# Side chain changes in a nanobody against UPF0122 protein GX060_08955

The target here is UPF0122 protein GX060_08955 from a Bacillota bacterium, possibly just one domain of it, and the binder is a nanobody. Structures and binding outcomes alike were computed by a model judging predicted interfaces; nothing was measured at the bench.

Target sequence: MEHFIRVYQLFSFYGQLLTEKQRLAVEWYFGHDLSLAEIASELGISRQAVHDLLKRAEQTLTAYEEKLGLAESYARRQEQLAKLDQLLKQLRDDEADPRWQQVFALLAELSK

Starting design: EVQLVESGGGLVQAGGSLRLSCVASGITVRYSYLAWYRQPPGNERDWVATIGPRGTLDADSVKGRFTVSRDNAKNTLYLQMNSLEPEDTATYYCWDILQEIWGQGTLVTVSS

Predicted complex (target, then binder):
């Protein structure tokens, strides 16, 4: 379950870097919920070849993220923006609140 | 405002070398995810290489011949292209992945 979601998330960042066959197989299997047999029929290859193709694609996507960390960086940025929004909503009427330091720290990181 | 400005393109004979530059403003190249793409005449843009804060990836078509790098002090991305072939003829673009900003492109022509 978490693996399925994780692979498709990585695909959103790195799908353009895969071969066309890998990209089609991943999109059909993870995005459109086709079976291995259905994908095999569409590509004109065996079910085992589809399984191997998907395995290599998943390994490739994982290796790309290990090398670059693009998905992790995006998630961290979104998390920081959400925390900043929450702090600003909580602080809007209290100039003296010491949490203003957290606001400025997040702004500095997001400005890099 | 984020801006990316490519330069260094030109005419070169097969087997030759060129280094492309992409000068960035409005972002800090050290912390950015930047890519080179190329668009051969009459074709779609193809991925060439990506650099992030901790690593790089190269397309198989240019592996061993092209090297992506950066100079953080000059806020500049580079593409070193060696062993050029006529098939490398294209307009080369730099691309900020997370900001989704393209440069204007620089033309590379490789003669036989």
């Amino acid at each position: 379950m978490e693996h399925f979601i994780r692979v498709y998330q990585l695909f959103s960042f790195y799908g353009q870097l895969l071969t066309e066959k890998q990209r089609l197989a991943v999109e059909w299997y993870f995005g459109h919920d086709l079976s291995l047999a259905e994908i095999a029929s569409e590509l004109g290859i065996s079910r085992q070849a589809v399984h191997d193709l998907l395995k290599r694609a998943e390994q490739t996507l994982t290796a790309y993220e290990e090398k670059l960390g693009l998905a992790e960086s995006y998630a961290r940025r979104q998390e920081q923006l959400a925390k900043l929004d929450q702090l600003l909503k909580q602080l809007r009427d209290d100039e003296a609140d010491p949490r203003w330091q957290q606001v400025f720290a997040l702004l500095a990181e997001l400005s890099k | 405002e984020v801006q990316l400005v490519e330069s260094g393109g030109g005419l070169v004979q097969a087997g030759g070398s060129l280094r492309l530059s992409c000068v960035a403003s409005g972002i800090t190249v050290r912390y950015s995810y930047l890519a080179w793409y190329r668009q051969p005449p009459g074709n779609e843009r193809d991925w060439v290489a990506t650099i992030g804060p901790r690593g790089t990836l190269d397309a198989d078509s240019v592996k061993g011949r092209f090297t992506v790098s950066r100079d953080n002090a000059k806020n500049t991305l580079y593409l070193q292209m060696n062993s050029l072939e006529p098939e490398d003829t294209a307009t080369y673009y730099c691309w900020d992945i997370l900001q989704e900003i393209w440069g204007q492109g620089t033309l590379v022509t490789v003669s036989s």

Numbering runs sequentially along each chain, so the nanobody positions don't follow an antibody scheme.

In the starting model, the nanobody sat on a mostly helical surface, centred on the target's Leu68, Gly69 and Leu70. From CDR1, the binder's Tyr33 packed there and hydrogen-bonded to the backbone of Leu68 and Gly69 and to Ser73. From CDR2, Thr50, Arg54 and Leu57 all met target Leu68; Arg54 also hydrogen-bonded to the backbone of Glu65, and Leu57 reached Tyr64 and Lys67. From CDR3, Ile97 and Leu98 lay against target Leu70, with Leu98 also touching Tyr74. Two framework residues helped at the edge: Tyr37 hydrogen-bonded to target Gln16, and Trp47 packed on Leu17.

Each variant below was built on the working design of the moment, meaning the best one so far.

## p.Tyr33Leu with p.Gly55Leu

Applied to the working design, p.Tyr33Leu and p.Gly55Leu together were predicted to disfavor binding strongly. Tyr33 had been a central CDR1 contact, both packing and hydrogen-bonding around target Leu68, Gly69, Leu70 and Ser73. Gly55, in CDR2, only grazed Lys67 and Leu68. The model could not place the variant reliably. Leucine cannot make tyrosine's side chain hydrogen bonds, which may have contributed, but the pair doesn't show which change did the harm. Neither was kept.

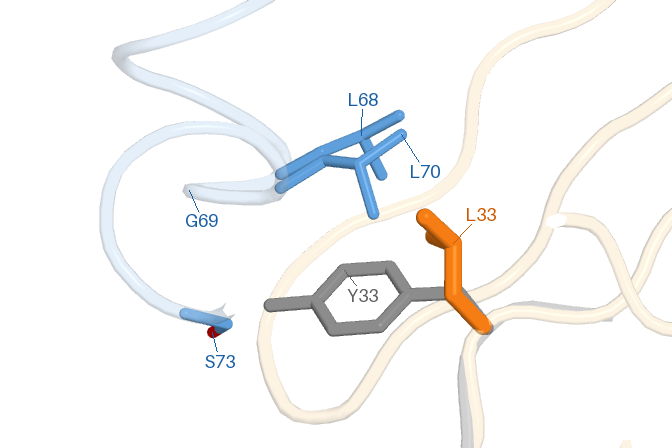
Close-up of p.Tyr33Leu laid onto the earlier design's pose, with the old side chain in gray, the new one in orange and target residues Leu68, Gly69, Leu70 and Ser73 in blue. In every panel, a dashed line is a polar contact in that particular model; only those that persist from model to model count as bonds in the text.

## p.Gly55Val

With p.Gly55Val, the binder likely ranked far below the working design. This change stood alone, so the predicted loss belongs to position 55. The glycine had made only light contact with target Lys67 and Leu68, and with valine the model found no dependable placement. The likeliest reason is size: glycine has no side chain, and even a modest one may not fit this close to the target. Gly55 stayed.

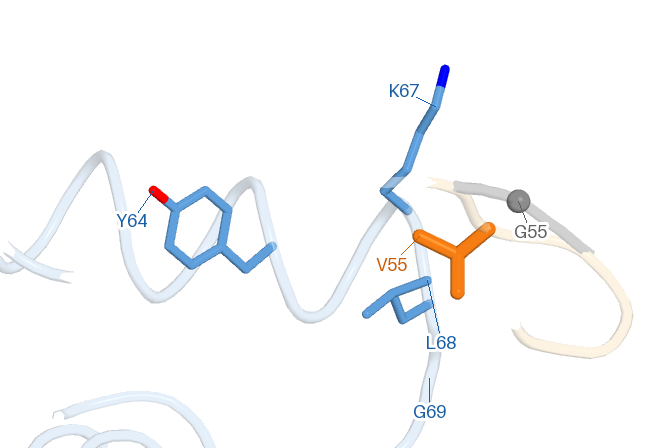
Close-up of p.Gly55Val laid onto the earlier design's pose, with target residues Tyr64, Lys67, Leu68 and Gly69.

## p.Tyr31Glu with p.Gly52Ile

By the model's reckoning, the variant with p.Tyr31Glu and p.Gly52Ile was a much weaker binder than the working design. Tyr31 in CDR1 had no lasting contact with the target, and Gly52 in CDR2 just brushed Leu68. Those contacts were too slight to explain so large a predicted drop, and the variant gave no trustworthy pose to inspect. Bulk added at Gly52 is one possible cause, but the two changes can't be separated. The working design was unchanged.

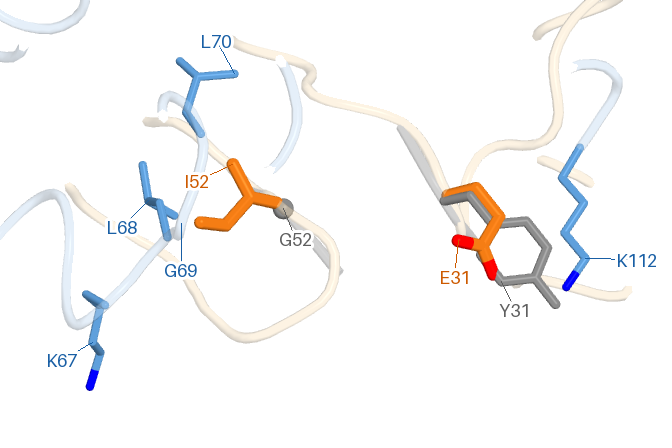
Close-up of p.Gly52Ile and p.Tyr31Glu laid onto the earlier design's pose, with target residues Lys67, Leu68, Gly69, Leu70 and Lys112.

## p.Gly55Arg with p.Leu57Arg

Judged against the working design, p.Gly55Arg plus p.Leu57Arg conferred greatly diminished predicted binding. Both positions are in CDR2. Gly55 lightly touched target Lys67 and Leu68, while Leu57 packed against Tyr64, Lys67 and Leu68. No firm pose came back. Two new positive charges beside the target's own Lys67 would be expected to repel it, though the pair leaves open how much each arginine mattered. Both were dropped.

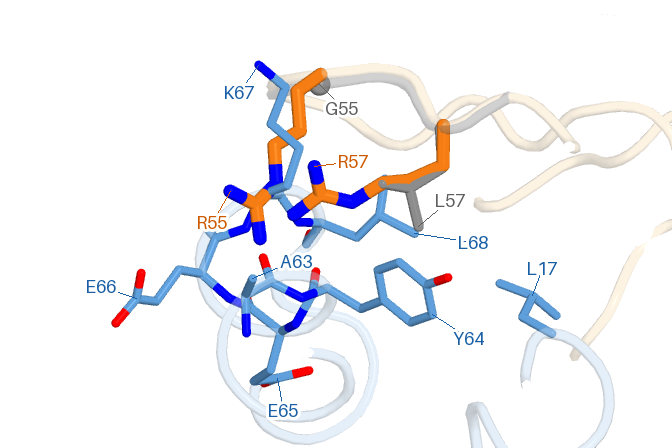
Close-up of p.Leu57Arg and p.Gly55Arg laid onto the earlier design's pose, with target residues including Tyr64, Glu65, Glu66, Lys67 and Leu68.

## p.Tyr33Arg

Applied to the working design, p.Tyr33Arg was predicted to disfavor binding strongly. Here position 33 was tested by itself. Tyr33 had packed on target Leu68, Gly69, Leu70 and Ser73 and hydrogen-bonded within the same patch; with arginine, the model lost any clear idea of how the binder sat. A likely reason is that a charged side chain is poorly suited to a spot lined by two leucines. Tyr33 remained.

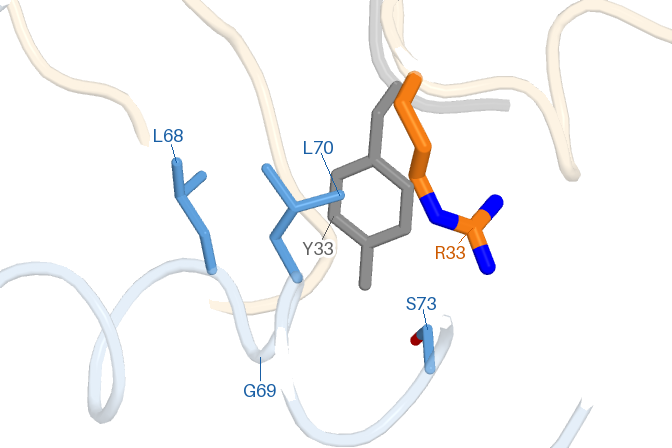
Close-up of p.Tyr33Arg laid onto the earlier design's pose, with target residues Leu68, Gly69, Leu70 and Ser73.

## p.Arg54Trp

With p.Arg54Trp, the binder likely ranked far below the working design. Arg54 in CDR2 had hydrogen-bonded to the backbone of target Glu65 and packed on Leu68. The tryptophan variant had no reliable pose, so its replacement contacts are unknown. Tryptophan is bulky and uncharged, which probably makes it a poor stand-in for arginine beside the target's glutamates. Arg54 was retained.

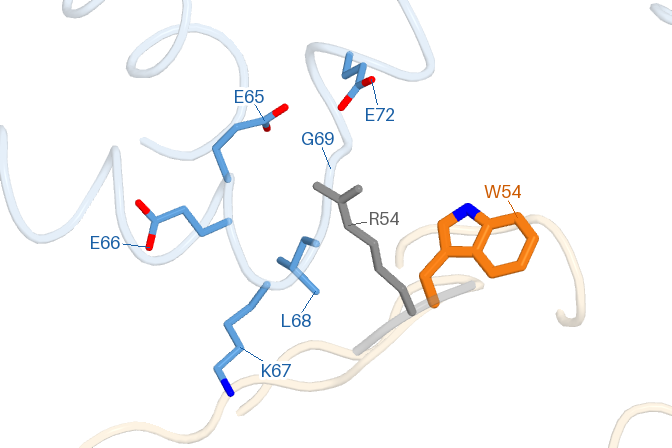
Close-up of p.Arg54Trp, with target residues Glu65, Glu66, Lys67, Leu68, Gly69 and Glu72.

## p.Leu57Phe

By the model's reckoning, the p.Leu57Phe variant was a much weaker binder than the working design. Leu57 had packed on target Tyr64, Lys67 and Leu68. Phenylalanine is also greasy, so loss of hydrophobic character doesn't account for the result. Its larger ring may simply have been too big for the site, although the model offered no settled pose to confirm that. Leu57 stayed in place.

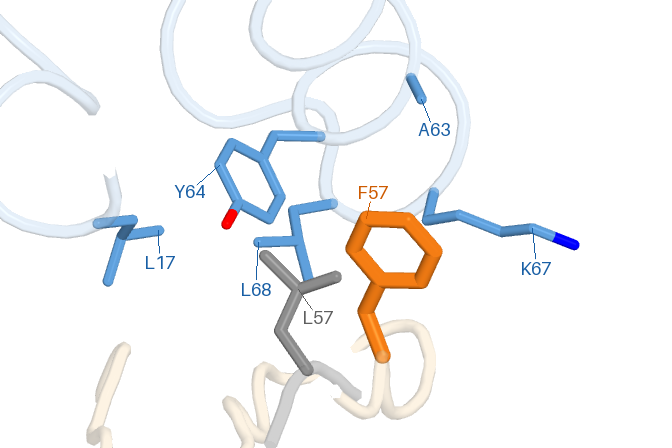
Close-up of p.Leu57Phe, with target residues Leu17, Ala63, Tyr64, Lys67 and Leu68.

## p.Tyr33His with p.Leu57Ile

Judged against the working design, p.Tyr33His plus p.Leu57Ile conferred diminished predicted binding, though the drop was not among the large ones. This time the pose held. His33 still hydrogen-bonded to the backbone of target Leu68 and packed on Leu68 and Leu70, but it gave up Tyr33's contacts with Gly69 and Ser73. Ile57 kept the contacts of Leu57 with Tyr64, Lys67 and Leu68. Elsewhere, Arg54 no longer packed on Leu68. The thinner contact around position 33 plausibly contributed, but the pairing prevents a firm assignment. Neither change went forward.

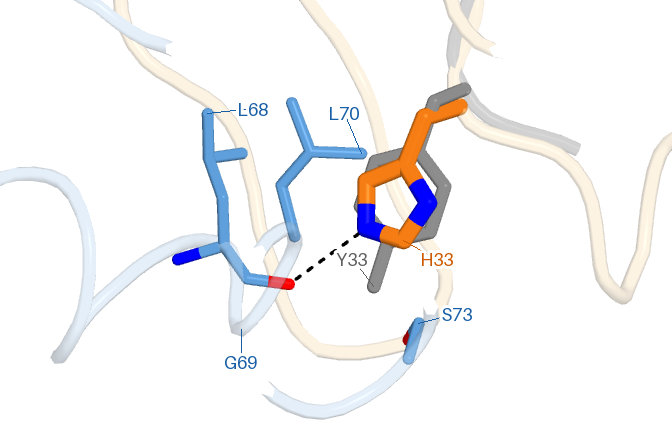
Close-up of p.Tyr33His, with target residues Leu68, Gly69, Leu70 and Ser73.

## p.Arg54Leu with p.Gln99Tyr

Applied to the working design, p.Arg54Leu and p.Gln99Tyr together were predicted to disfavor binding strongly. Arg54 held the backbone of target Glu65 and lay on Leu68, while Gln99 in CDR3 made only passing contact with Arg77. The model could not settle the new complex. Leucine cannot replace arginine's hydrogen bond or charge, a plausible part of the loss, but the share due to Tyr99 is unknown. Arg54 and Gln99 were both kept.

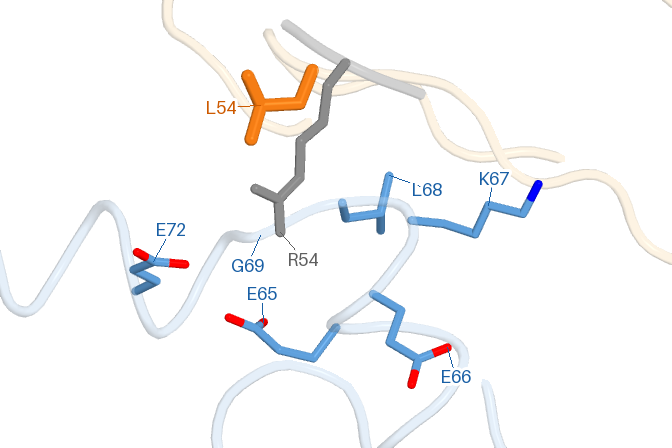
Close-up of p.Arg54Leu, with target residues Glu65, Glu66, Lys67, Leu68, Gly69 and Glu72.

## p.Leu57Val with p.Leu98Glu

With p.Leu57Val and p.Leu98Glu, the binder likely ranked above the working design. Val57 preserved the contacts with target Tyr64, Lys67 and Leu68. Glu98, in CDR3, still packed on Leu70, exchanged its contact with Tyr74 for a salt bridge to Arg77, and so paired opposite charges. There were costs: Tyr33 lost its hydrogen bond to Ser73, and Ile97 no longer packed firmly on Leu70. The new salt bridge is an attractive explanation, but Val57 arrived with it and may share the credit. The working design now carried Val57 and Glu98.

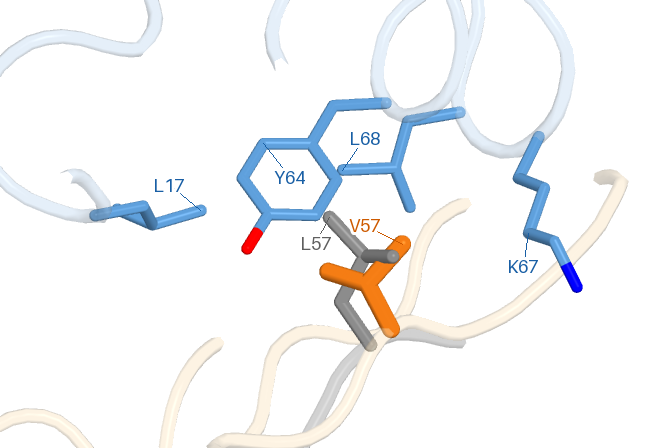
Close-up of p.Leu57Val, with target residues Leu17, Tyr64, Lys67 and Leu68.

## p.Tyr33Phe with p.Thr56Ala

By the model's reckoning, the variant with p.Tyr33Phe and p.Thr56Ala was a stronger binder than the working design. Phe33 gave up the hydrogen bonds to the backbone of target Leu68 and Gly69 but still packed on Gly69, Leu70 and Ser73. Ala56, in CDR2, made the same faint contact with Lys67 and Leu68 as Thr56 had. Arg54 gained a hydrogen bond to the backbone of Glu66. Phenylalanine's greasy ring probably suits the leucine-rich patch, but the two changes weren't separated. Phe33 and Ala56 joined the working design.

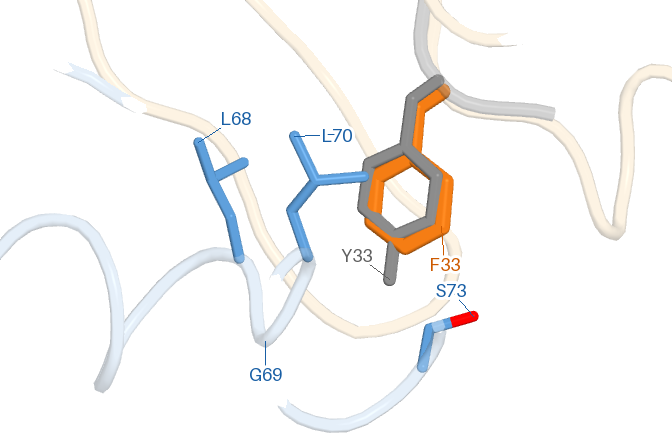
Close-up of p.Tyr33Phe, with target residues Leu68, Gly69, Leu70 and Ser73.

## p.Gly52Leu with p.Ile97Val

Judged against the working design, p.Gly52Leu plus p.Ile97Val conferred greatly diminished predicted binding. Gly52 had only a light touch on target Leu68, and Ile97 a similar one on Leu70. No credible pose emerged. Leucine adds far more bulk at 52 than valine removes at 97, so crowding at 52 is a reasonable suspicion, not a demonstrated cause. Both original residues stayed.

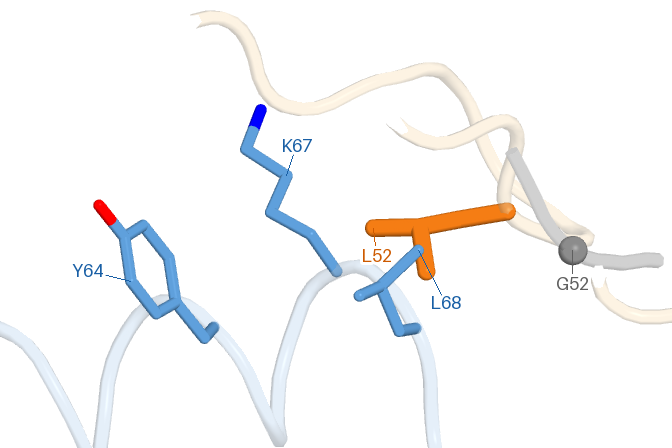
Close-up of p.Gly52Leu laid onto the earlier design's pose, with target residues Tyr64, Lys67 and Leu68.

## p.Thr50Trp

Applied to the working design, p.Thr50Trp was predicted to favor binding. As a single change, it ties the gain to position 50. Thr50 in CDR2 had packed only on target Leu68; Trp50 covered Tyr14, Gln16 and Leu17 as well. The binder's Trp95, in CDR3, also came to rest on Gln16, while Trp47 lost a contact with Tyr64. The large aromatic surface probably accounts for the broader coverage. Trp50 was carried forward.

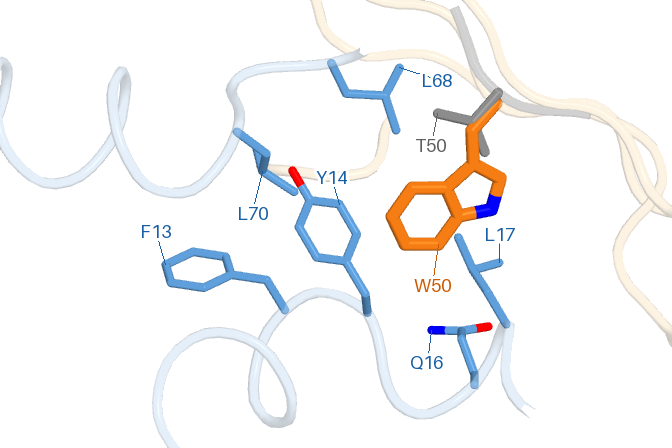
Close-up of p.Thr50Trp, with target residues Phe13, Tyr14, Gln16, Leu17, Leu68 and Leu70.

## p.Trp50Leu

With p.Trp50Leu, the binder likely ranked below the working design, by a plain margin. Leu50 still packed on target Leu17 and Leu68 but no longer reached Tyr14 or Gln16, and Trp95 lost its contact with Gln16. Leucine is hydrophobic too, so the difference was probably one of size and aromatic surface. Trp50 stayed.

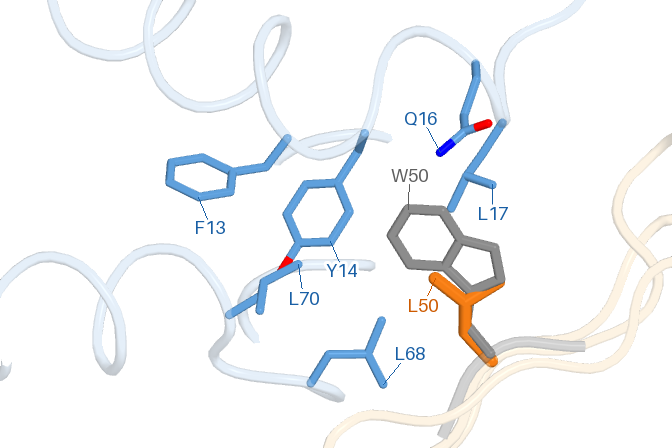
Close-up of p.Trp50Leu, with target residues Phe13, Tyr14, Gln16, Leu17, Leu68 and Leu70.

## p.Ile51Arg with p.Gly55Tyr

By the model's reckoning, the variant with p.Ile51Arg and p.Gly55Tyr was a much weaker binder than the working design. Ile51 in CDR2 had little contact beyond a brush with target Leu68. Gly55 now shared a backbone-to-backbone hydrogen bond with Lys67. The variant's pose was unresolved, so the fate of that bond is unknown. Tyrosine's bulk at 55 is a likely problem, with Arg51 a possible second one. The working design stood.

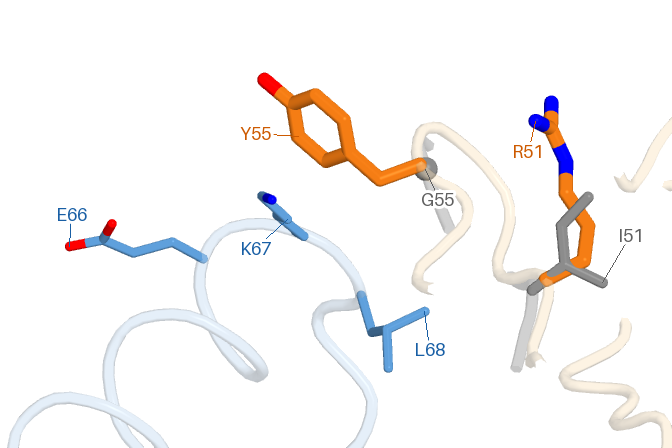
Close-up of p.Gly55Tyr and p.Ile51Arg laid onto the earlier design's pose, with target residues Glu66, Lys67 and Leu68.

## p.Tyr31Glu with p.Ala56Leu

Judged against the working design, p.Tyr31Glu plus p.Ala56Leu conferred greatly diminished predicted binding. By this stage Tyr31 packed on target Lys112, and Ala56 lightly met Lys67 and Leu68. A glutamate near a lysine might look promising on charge alone, yet the model found no convincing pose. The contacts don't explain why, and the two changes can't be told apart. Neither was adopted.

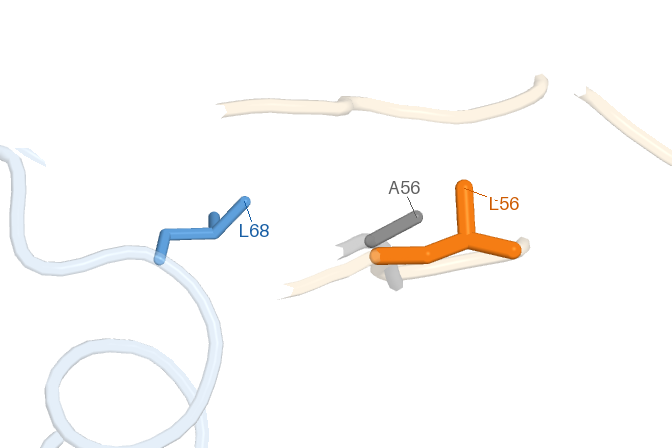
Close-up of p.Ala56Leu laid onto the earlier design's pose, with target residue Leu68.

## p.Gly55Tyr with p.Ala56Ile

Applied to the working design, p.Gly55Tyr and p.Ala56Ile together were predicted to disfavor binding strongly. Gly55 had its backbone hydrogen bond with target Lys67, and Ala56 its slight contact with Lys67 and Leu68. Once more the placement was too uncertain to read. Both changes put bulk into a tight stretch of CDR2, which probably hurt, in unknown proportions. Gly55 and Ala56 remained.

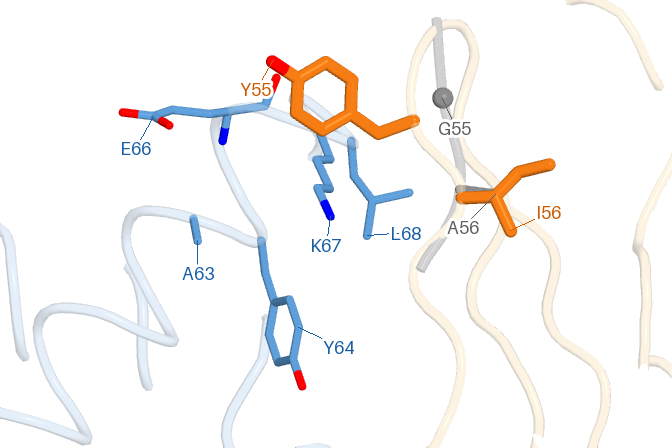
Close-up of p.Gly55Tyr and p.Ala56Ile laid onto the earlier design's pose, with target residues Ala63, Tyr64, Glu66, Lys67 and Leu68.

## p.Tyr31Ile with p.Glu98Leu

With p.Tyr31Ile and p.Glu98Leu, the binder likely ranked below the working design, though not drastically. Ile31 lost Tyr31's contact with target Lys112. Leu98 still packed on Leu70 but could not form the salt bridge with Arg77, and Trp95 came away from Gln16. Loss of the charge pair is a sensible partial explanation, with the change at 31 possibly adding to it. Tyr31 and Glu98 were kept.

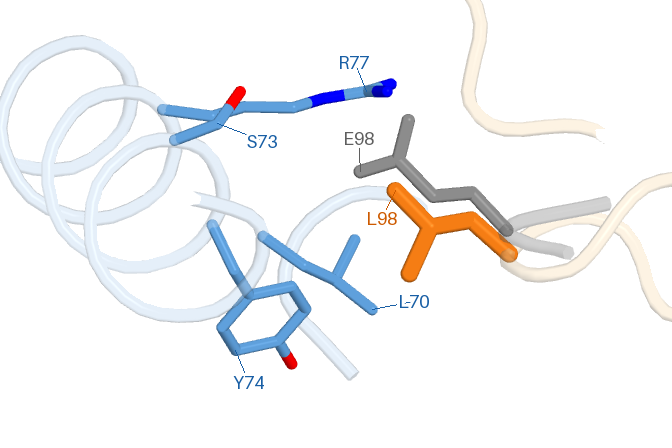
Close-up of p.Glu98Leu, with target residues Leu70, Ser73, Tyr74 and Arg77.

## p.Ile51Lys with p.Ile97Leu

By the model's reckoning, the variant with p.Ile51Lys and p.Ile97Leu was a much weaker binder than the working design. Ile51 and Ile97 had only slight contacts, with target Leu68 and Leu70 respectively, and their replacements had no stable ones. The whole pose shifted: Trp50 left Gln16, and Arg54 lost its hydrogen bonds to the backbone of Glu65 and Glu66. A charged lysine in place of a greasy isoleucine may have been disruptive, but Leu97 can't be excluded. Neither change was accepted.

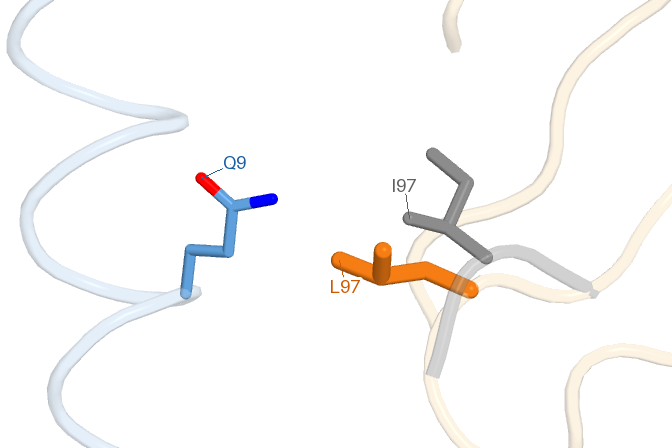
Close-up of p.Ile97Leu, with the old binder laid onto the new pose and target residue Gln9.

## The design that came out on top

The best design overall was the one carrying p.Tyr33Phe, p.Thr50Trp, p.Thr56Ala, p.Leu57Val and p.Leu98Glu. It was predicted to bind far better than the starting design, and the model was confident in its interface. Arg54 now also formed a salt bridge with target Glu72.

Final design: EVQLVESGGGLVQAGGSLRLSCVASGITVRYSFLAWYRQPPGNERDWVAWIGPRGAVDADSVKGRFTVSRDNAKNTLYLQMNSLEPEDTATYYCWDIEQEIWGQGTLVTVSS

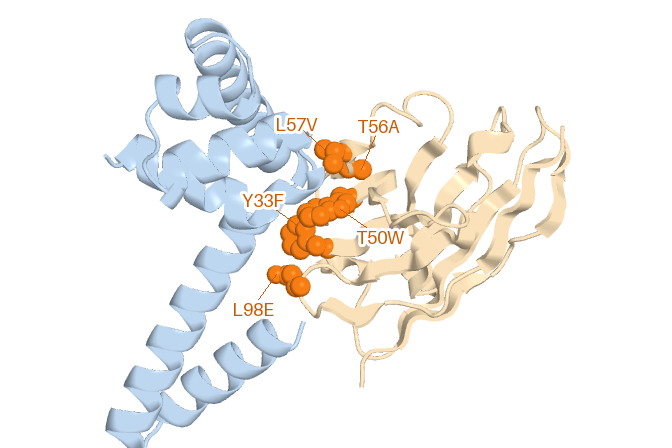
The whole final complex, with the target in pale blue, the binder in pale orange and the side chains that differ from the start as orange spheres.

## What this target wants from a binder

The predictions favor a broad aromatic residue at position 50, over target Tyr14, Gln16, Leu17 and Leu68. This is the best-supported lesson, since tryptophan beat both threonine and leucine in single changes.

At position 33, they favor an uncharged aromatic ring against Gly69, Leu70 and Ser73. Arginine failed alone; phenylalanine did well, but alongside Ala56.

Position 54 is best left as arginine, near the glutamates at 65, 66 and 72. Tryptophan failed there alone, and leucine failed in a pair. Position 55 is best left as glycine: valine failed alone, and every larger residue tried there failed in company.

Position 57 appears to want a compact aliphatic side chain against Tyr64, Lys67 and Leu68. Phenylalanine was too much by itself, while valine was in a successful pair. At 98, a negative charge facing Arg77 looks favorable, although glutamate was never tested on its own.

Other advice is more tentative. Keeping Tyr31, Ile51, Gly52 and Ile97, and a small residue at 56, is the cautious choice, because changes there fared badly only in pairs. Above all, the predictions advise against adding bulk to the tight part of CDR2 around Gly55, or positive charge beside Lys67 and the leucine patch.